The starting design was a helical minibinder of 74 residues, aimed at a DUF3168 domain-containing protein from Pseudomonadota. Its N-terminus and first two helices lay against the target's strands and an adjoining loop. All structures and effects described here came from computation, not from experiment.

Starting design: MLSYEQLREIMNMLVREAEESPDDRELVRFVRRFLEMLYESIREALEEDPESEELQEFFEEVSRKKDEFRERYR

Target: MTAIGWELQQAVIEALQGDSEIMAIANGIYDFVPETAAMPYVRAAVVSSRPWSAKTFDGREDVVRLDIWSESLSRQTVLTLMDLARTRLTSAALSMTGATVVLVNFEFGEIIAEPDGEALHGVMRFRVLAQ

This is the structural model for those sequences.
């Protein structure tokens, strides 16, 4: 586990936890989802990490995935959390002490409906360049 | 996220480095990705502040660099 990869993982969770609008809806923001987790919740993880370097720039390209789970009968809960998370992570709230966030892009989001209709699953992907 | 001035400087340095080493395929791929990400970041910022002349000018500059780079290093 690299120091930058672990630090970004923590920074994402802390950024989301620090947003009062998110926390008014979500019961928790997790790296590892406990069996006792109550929906709605957000799981956040760095799922890919690639170093890159140039003469004038040495850094990493990381991919962050969010999984948002809700038992709401309405898509609004998941869509609201996705919008809030997008805004939060693409703002200055995402920061680290051991590395500098160069750019953060939101790449896509989608909702996957459970076949029985009892839960909704939002998926989001962000790309982070850090040095 | 870095400031727009810092991002412009990184953009210019990366483009120059690729010009000096055009056969370095990994560098070219990296610079292409950076320009694409910067373009999208500024586009989103403009959606939130469409009257910003500074963002409009930077968007045009980055758009031009992105397109020129894509054409030069196909």
């Amino acid at each position: 586990m690299t120091a930058i990869g672990w630090e970004l993982q923590q920074a994402v969770i802390e950024a989301l936890q620090g947003d009062s609008e998110i926390m008014a809806i979500a019961n928790g923001i997790y790296d590892f989802v406990p069996e006792t987790a109550a929906m709605p919740y957000v799981r956040a993880a760095v799922v890919s990490s690639r170093p890159w370097s140039a003469k004038t720039f040495d850094g990493r390209e990381d991919v962050v995935r969010l999984d948002i789970w809700s038992e709401s009968l309405s898509r609004q809960t998941v869509l609201t959390l996705m919008d809030l998370a997008r805004t939060r992570l693409t703002s200055a709230a995402l920061s680290m002490t051991g590395a500098t966030v160069v750019l953060v892009n939101f790449e896509f989001g989608e909702i996957i409906a459970e076949p029985d209709g009892e839960a909704l699953h939002g998926v989001m992907r962000f790309r982070v360049l850090a040095q | 996220m870095l400031s727009y001035e810092q991002l412009r400087e990184i953009m210019n340095m990366l483009v120059r480095e690729a010009e000096e080493s055009p056969d370095d395929r990994e560098l070219v791929r990296f610079v292409r990705r950076f320009l694409e990400m910067l373009y999208e970041s500024i586009r989103e910022a403009l959606e939130e502040d469409p009257e910003s002349e500074e963002l409009q000018e930077f968007f045009e500059e980055v758009s031009r660099k992105k397109d020129e780079f894509r054409e030069r290093y196909r």

At the binder's N-terminus, Met1, Leu2 and Leu7 covered the target strand from Thr100 to Leu103, and Leu2 paired its backbone with the target's Val101. Ile10, Met13 and Glu17 of the first helix met the target segment from Ala54 to Phe57. On the second helix, Phe30 rested on the target's Trp52, while Phe34, Met37 and Leu38 gathered around the target's Leu103. The binder's Arg33 and Glu44 formed salt bridges with the target's Glu61 and Arg86, respectively. Each round was compared with the reference, the best design up to that point.

Round 1, Leu2Trp/Glu44Asp, gave a poorer predicted binder. Leu2 had touched the target's Thr100 and Val102. Tryptophan kept Val102 and reached the target's Gln131, but gave up Thr100 and the backbone hydrogen bond to Val101. Asp44 still paired with the target's Arg86, so the disturbed N-terminus seemed the likelier cause, though the changes were not tested separately.

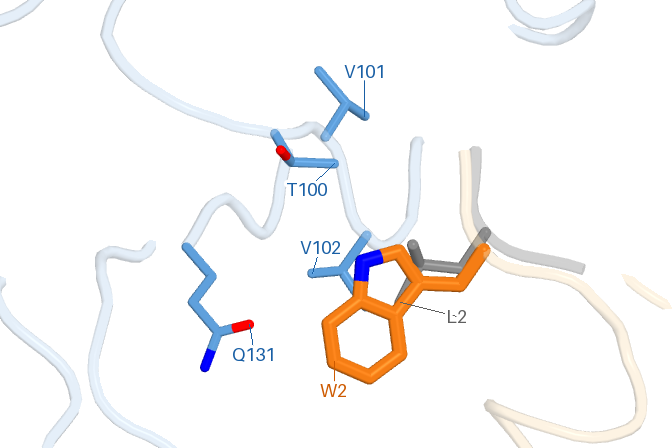
Leu2Trp near the target's Thr100, Val101, Val102 and Gln131, with the old side chain gray, the new one orange and target residues blue. Each close-up shows one of several predicted models, with close polar atoms joined by dashes; a bond that most other predictions lack is treated as absent in the text.

In round 2, Arg33His/Ser41Asn produced a better predicted binder and became the reference. Arg33 had bridged to the target's Glu61 while crowding the target's similarly charged Arg127. Histidine hydrogen-bonded to Glu61 without that repulsion. Ser41 had only grazed the target, whereas the longer asparagine lay against its Leu103 and hydrogen-bonded to Asn105 and the Val104 backbone. The binder's Leu2 also added backbone pairing with the target's Val102. Either change, or both, could have supplied the gain.

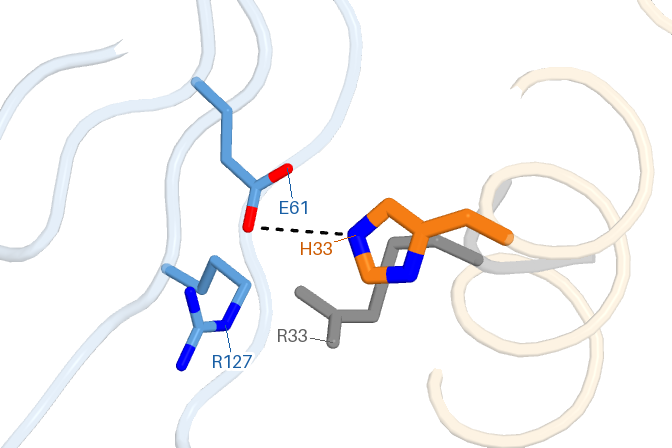
Arg33His with the target's Glu61 and Arg127.

Glu20Trp/His33Tyr, in round 3, made a poorer predicted binder. Tyr33 preserved the hydrogen bond to the target's Glu61 and added contact with its Trp52. Glu20 had merely brushed the target's Lys55, and tryptophan found no lasting partner. The binder's nearby Glu17 lost its hold on Lys55, which may have outweighed anything tyrosine offered.

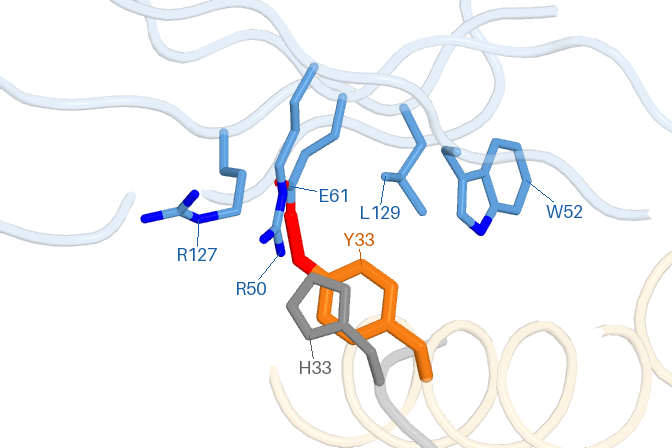
His33Tyr among the target's Arg50, Trp52, Glu61, Arg127 and Leu129.

Round 4 tried Leu2Asn/Met37Gly, and the result was a far poorer predicted binder. It could not be placed reliably on the target, so its contacts were unknown. Met37 had filled the space among the target's Leu103, Asn105, Arg127 and Leu129. Glycine has no side chain to do that and tends to destabilize helices, while asparagine made position 2 polar.

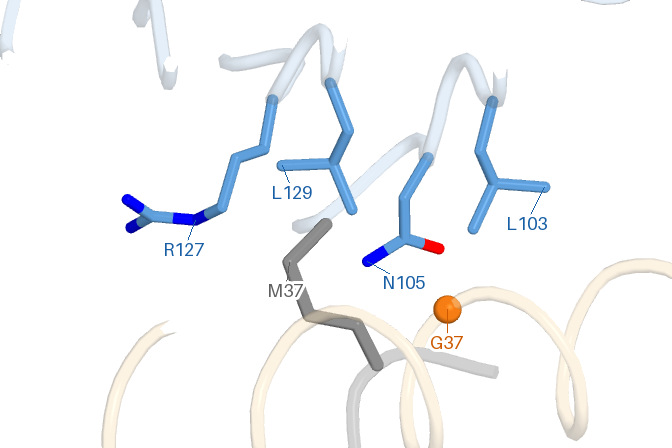
Met37Gly with the target's Leu103, Asn105, Arg127 and Leu129.

With Met13Leu/Met37Arg, round 5 yielded a poorer predicted binder. Arg37 gained a salt bridge to the target's Glu107, but left Leu103 and Leu129 and brought positive charge close to Arg127. The binder's Asn41 lost its bond to the target's Asn105. Met13 had rested on the target's Phe57 in the reference, whereas Leu13 only skimmed Thr56. The new ion pair apparently did not repay these losses.

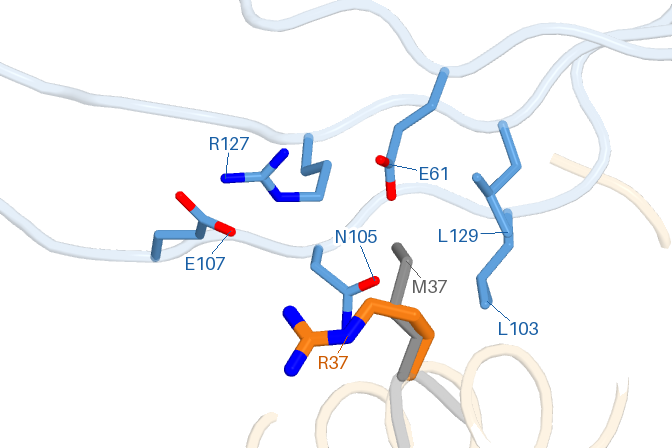
Met37Arg with the target's Glu61, Leu103, Asn105, Glu107, Arg127 and Leu129.

Round 6, Arg29Asp/Met37Tyr, led to a much poorer predicted binder. Asp29 removed a repulsion with the target's Arg50 but made no stable contact. Tyr37 left the target's Leu103 for Trp52 and hydrogen-bonded to Glu61, while the binder's His33 lost its own bond to that glutamate. The long aromatic side chain may have competed with its neighbor.

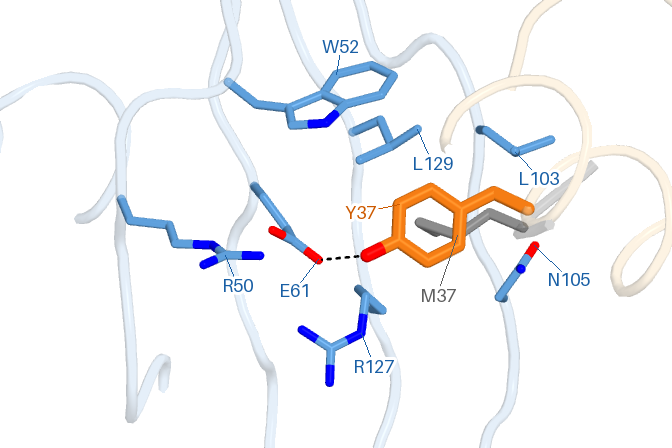
Met37Tyr among the target's Arg50, Trp52, Glu61, Leu103, Arg127 and Leu129.

The Leu2Phe/Leu46Val variant of round 7 was a poorer predicted binder. Phe2 touched the target's Thr100, Val102 and Gln131, but the backbone bonds to Val101 and Val102 disappeared. As with tryptophan, a large ring seemed to disrupt pairing with the strand. Position 46 stayed clear of the target, although valine's weaker preference for helices could also have mattered.

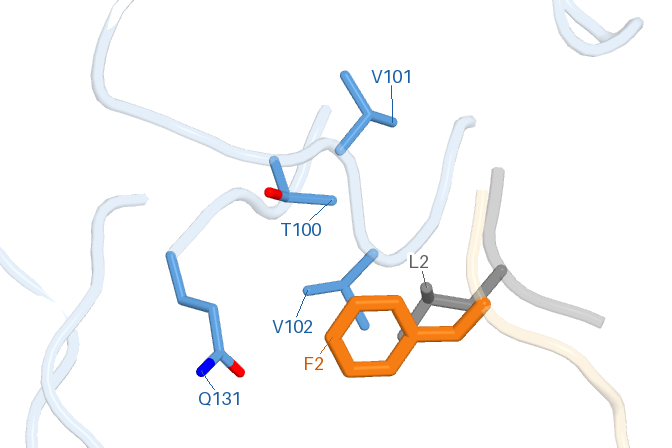
Leu2Phe beside the target's Thr100, Val101, Val102 and Gln131.

In round 8, His33Trp/Met37Pro gave a poorer predicted binder. Trp33 spread over the target's Trp52, Glu61 and Leu129 without histidine's hydrogen bond. Pro37 kept Leu103 and the backbone bond to Asn105 but no longer reached the target's Arg127 or Leu129, and proline usually strains a helix. The binder's Glu17 also let go of the target's Lys55 and Thr56.

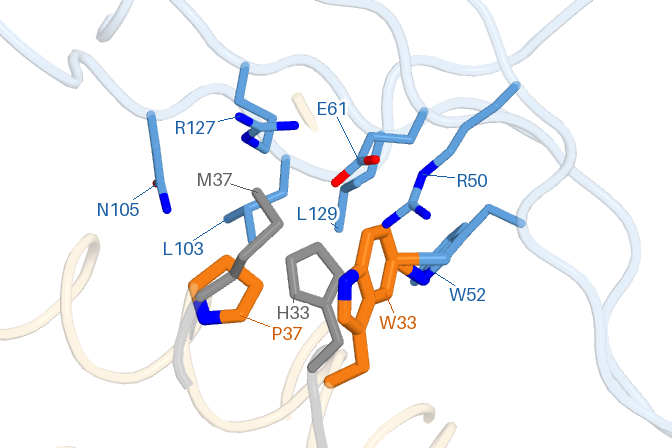
His33Trp and Met37Pro with the target's Trp52, Glu61, Leu103, Asn105, Arg127 and Leu129.

Round 9 brought Arg29Lys/Asn41Phe, a poorer predicted binder than the reference. Lys29 avoided the target's Arg50 and engaged nothing else. Phe41 still lay on the target's Leu103, but its ring could not replace the amide's hydrogen bonds to Val104 and Asn105, a plausible source of the decline. The binder's Leu2 also lost its backbone bond to the target's Val102.

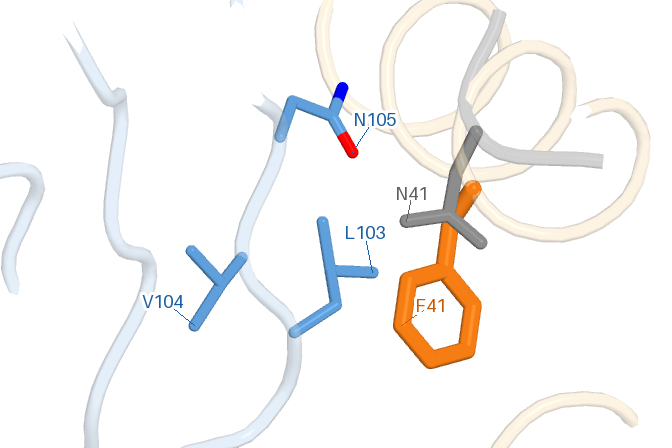
Asn41Phe with the target's Leu103, Val104 and Asn105.

Leu2Met/His33Glu made round 10's design a poorer predicted binder. Met2 packed much as leucine had, keeping the backbone bond to the target's Val101 but not to Val102. Glu33 abandoned the target's Glu61, as expected for like charges, and instead formed a salt bridge with Arg50 and a hydrogen bond with Trp52. The binder's Met37 meanwhile slipped off the target's Leu103.

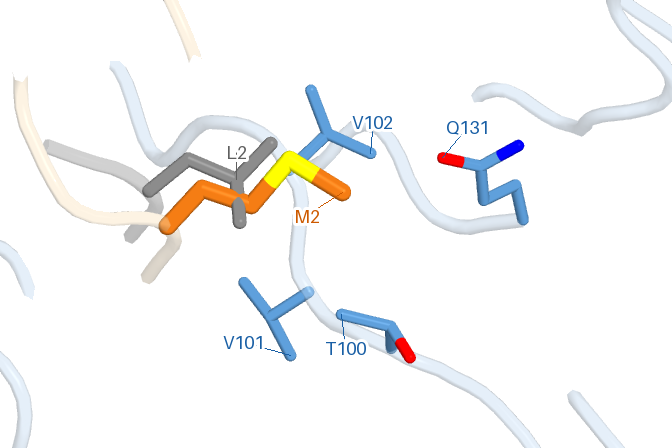
Leu2Met next to the target's Thr100, Val101, Val102 and Gln131.

Round 11, Leu7Tyr/Asn41Leu, resulted in a far poorer predicted binder, with no dependable arrangement on the target. Leu7 had sat against the target's Val102, where tyrosine may have been too bulky. Leucine resembles asparagine in size, but its side chain cannot hydrogen-bond to the target's Val104 or Asn105. The share of each change remained unknown.

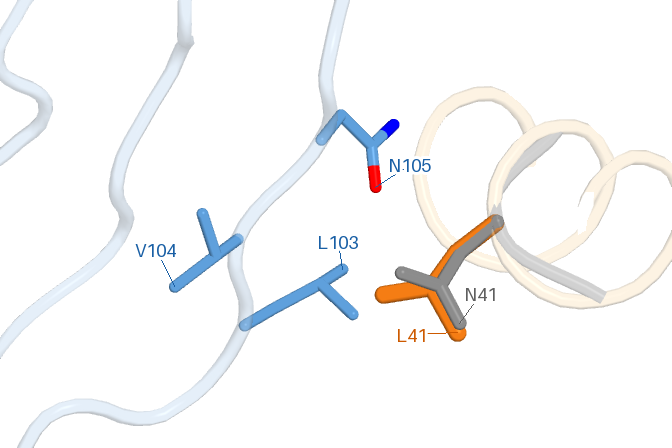
Asn41Leu, with the variant laid onto the earlier design's pose, beside the target's Leu103, Val104 and Asn105.

In round 12, Phe30Met gave a better predicted binder and was carried forward as the reference. Phenylalanine had touched the target's Trp52 and Phe57, while methionine touched only Trp52. The gain belonged to this single change, but the contacts did not explain it. A flexible side chain may simply have fitted the tryptophan more comfortably.

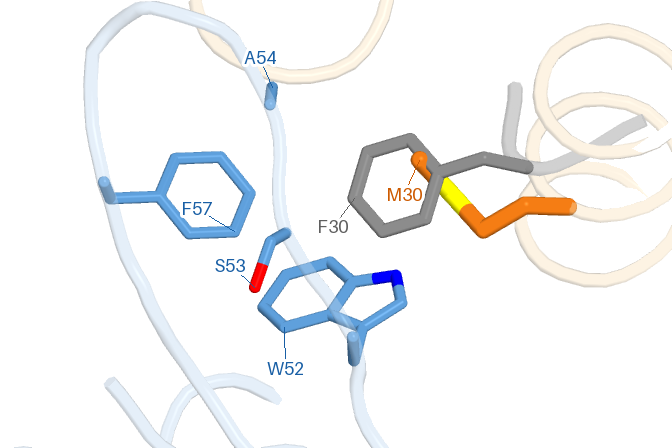
Phe30Met with the target's Trp52, Ser53, Ala54 and Phe57.

Round 13's Leu2His/Glu44Val left predicted binding about the same, and the reference stayed. His2 retained the target's Thr100 and Val102 as packing partners. Its backbone still paired with Val101, though no longer with Val102, and it added a hydrogen bond to the target's Gln131. Val44 gave up the salt bridge to the target's Arg86, suggesting that this bridge was dispensable.

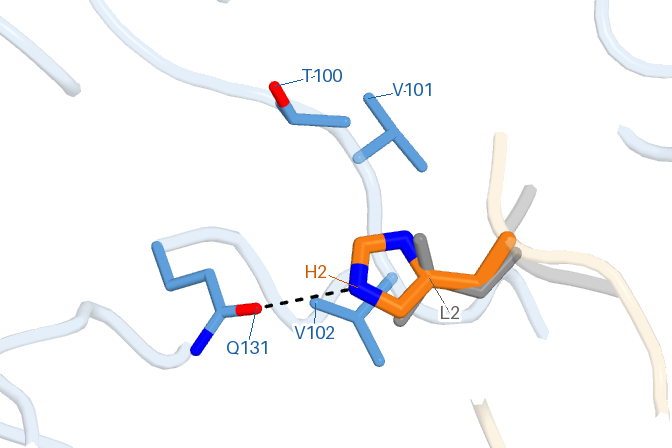
Leu2His with the target's Thr100, Val101, Val102 and Gln131.

Gln56Arg, in round 14, made no real difference to predicted binding and was not kept. This position lay on the binder's third helix, where neither side chain had lasting contact with the target.

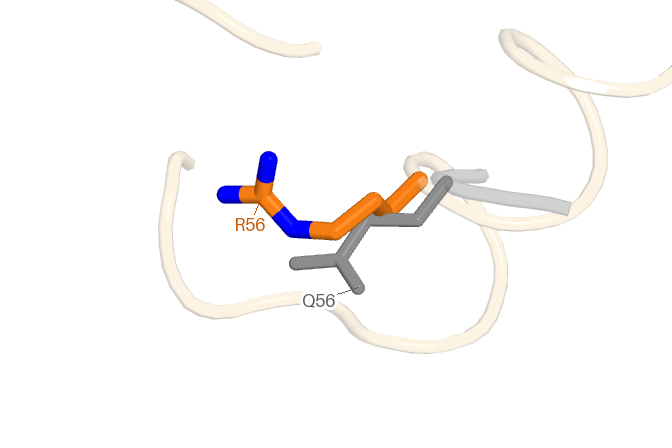
Gln56Arg, with no target residue close enough to be drawn.

Round 15 introduced Glu17Asp/Glu20Ala and produced a poorer predicted binder. Glu17 had lain along the target's Lys55 and hydrogen-bonded to its backbone. Aspartate, one carbon shorter, only grazed Ala54 and Lys55. Since Ala20 removed just a marginal contact with that lysine, lost reach at position 17 was the more likely explanation.

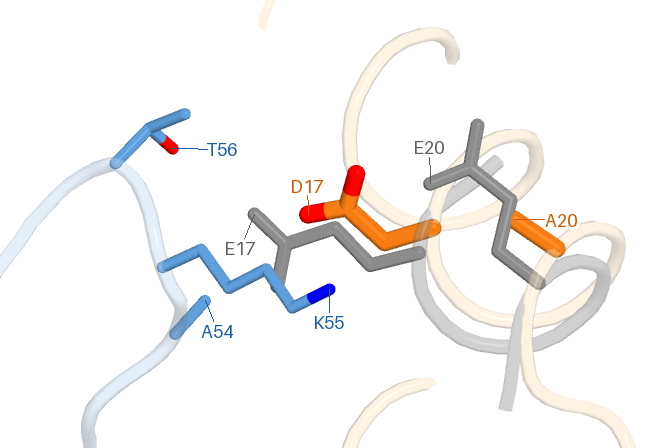
Glu17Asp and Glu20Ala beside the target's Ala54, Lys55 and Thr56.

In round 16, Leu2Met/Glu44Tyr was neither a better nor a poorer predicted binder, and was set aside. Met2 preserved leucine's packing and backbone pairing. Tyr44 traded the salt bridge for packing against the target's Arg86 and Phe106, while the binder's Glu48 took over the pairing with Arg86. Methionine's tolerance here pointed toward His33Glu as the liability in round 10.

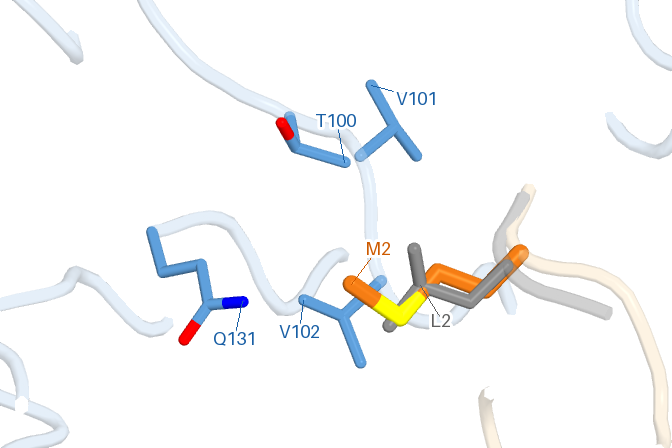
Leu2Met with the target's Thr100, Val101, Val102 and Gln131.

Round 17, Met37Leu/Glu44Gln, yielded a better predicted binder, which became the reference. Leu37 kept the backbone bond to the target's Asn105 and the packing on Arg127 and Leu129. Gln44 exchanged the Arg86 salt bridge for a hydrogen bond to the backbone of the target's Phe106. Binder positions 37, 38 and 41 all drew away from the target's Leu103, so the gain may have reflected a better-seated helix. Neither change was tested alone.

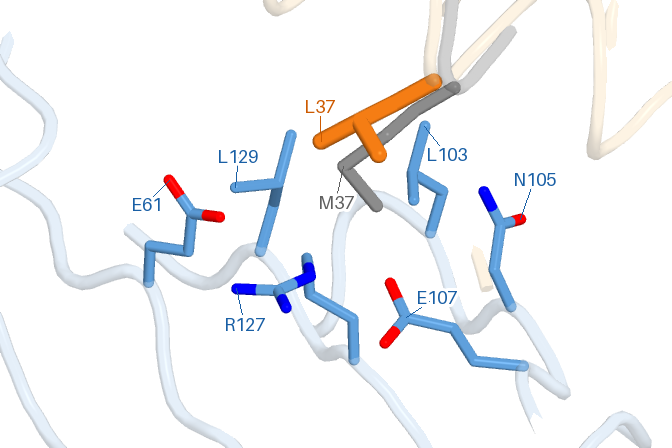
Met37Leu with the target's Glu61, Leu103, Asn105, Glu107, Arg127 and Leu129.

With Met13Val/Asn41Trp, round 18 gave a poorer predicted binder. Val13 fell short of the target's Phe57 and just brushed Thr56. Trp41 lay on the target's Leu103 but lost asparagine's bonds to Val104 and Asn105. The binder's Met1, Leu2 and His33 also shed contacts, suggesting a wider disturbance.

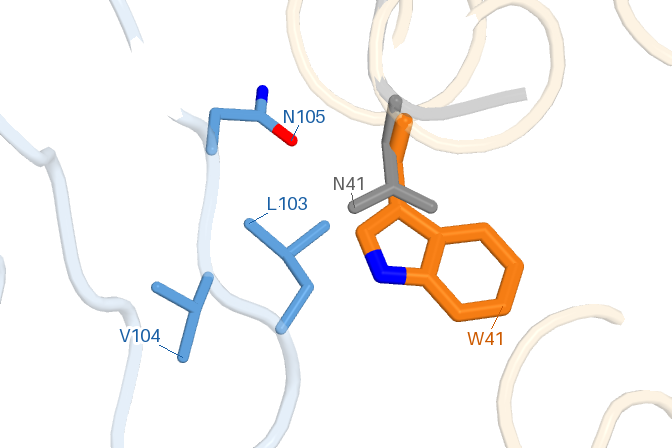
Asn41Trp with the target's Leu103, Val104 and Asn105.

The best design was that of round 17, carrying Phe30Met/Arg33His/Met37Leu/Ser41Asn/Glu44Gln. It was a far better predicted binder than the start, with a confidently modelled interface.

Final design: MLSYEQLREIMNMLVREAEESPDDRELVRMVRHFLELLYENIRQALEEDPESEELQEFFEEVSRKKDEFRERYR

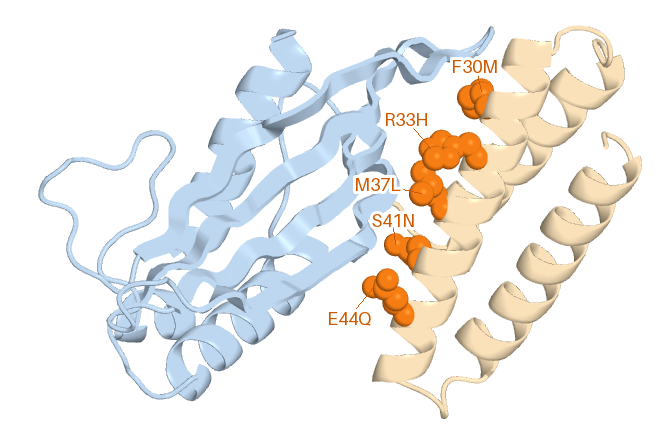
The final complex, with the target pale blue, the binder pale orange and side chains that differ from the start as orange spheres.

Overall, the predictions favored a second helix that combined moderate nonpolar packing with uncharged hydrogen-bonding groups. That meant Met30 on the target's Trp52, Phe34 on its Trp52 and Leu129, and leucine or methionine at 37 against its Arg127 and Leu129. Alongside these, His33 suited the target's Glu61, and Asn41 suited its Val104 backbone and Asn105. Position 44 was more permissive, with glutamine reaching the target's Phe106 backbone. Elsewhere, the predictions favored a residue at position 2 that preserved backbone pairing with the target's Val101, Leu7 on its Val102, Met13 and Leu14 on its Phe57, and the full length of Glu17 at its Lys55.

Although they were tested only in paired changes, the predictions argued against phenylalanine or tryptophan at binder position 2, shorter side chains at 13 and 17, large aromatics or glutamate at 33, glycine, proline, arginine or tyrosine at 37, and hydrophobic replacements at 41. Positive charge near the target's Arg127 also appeared unfavorable, even when it came with a salt bridge.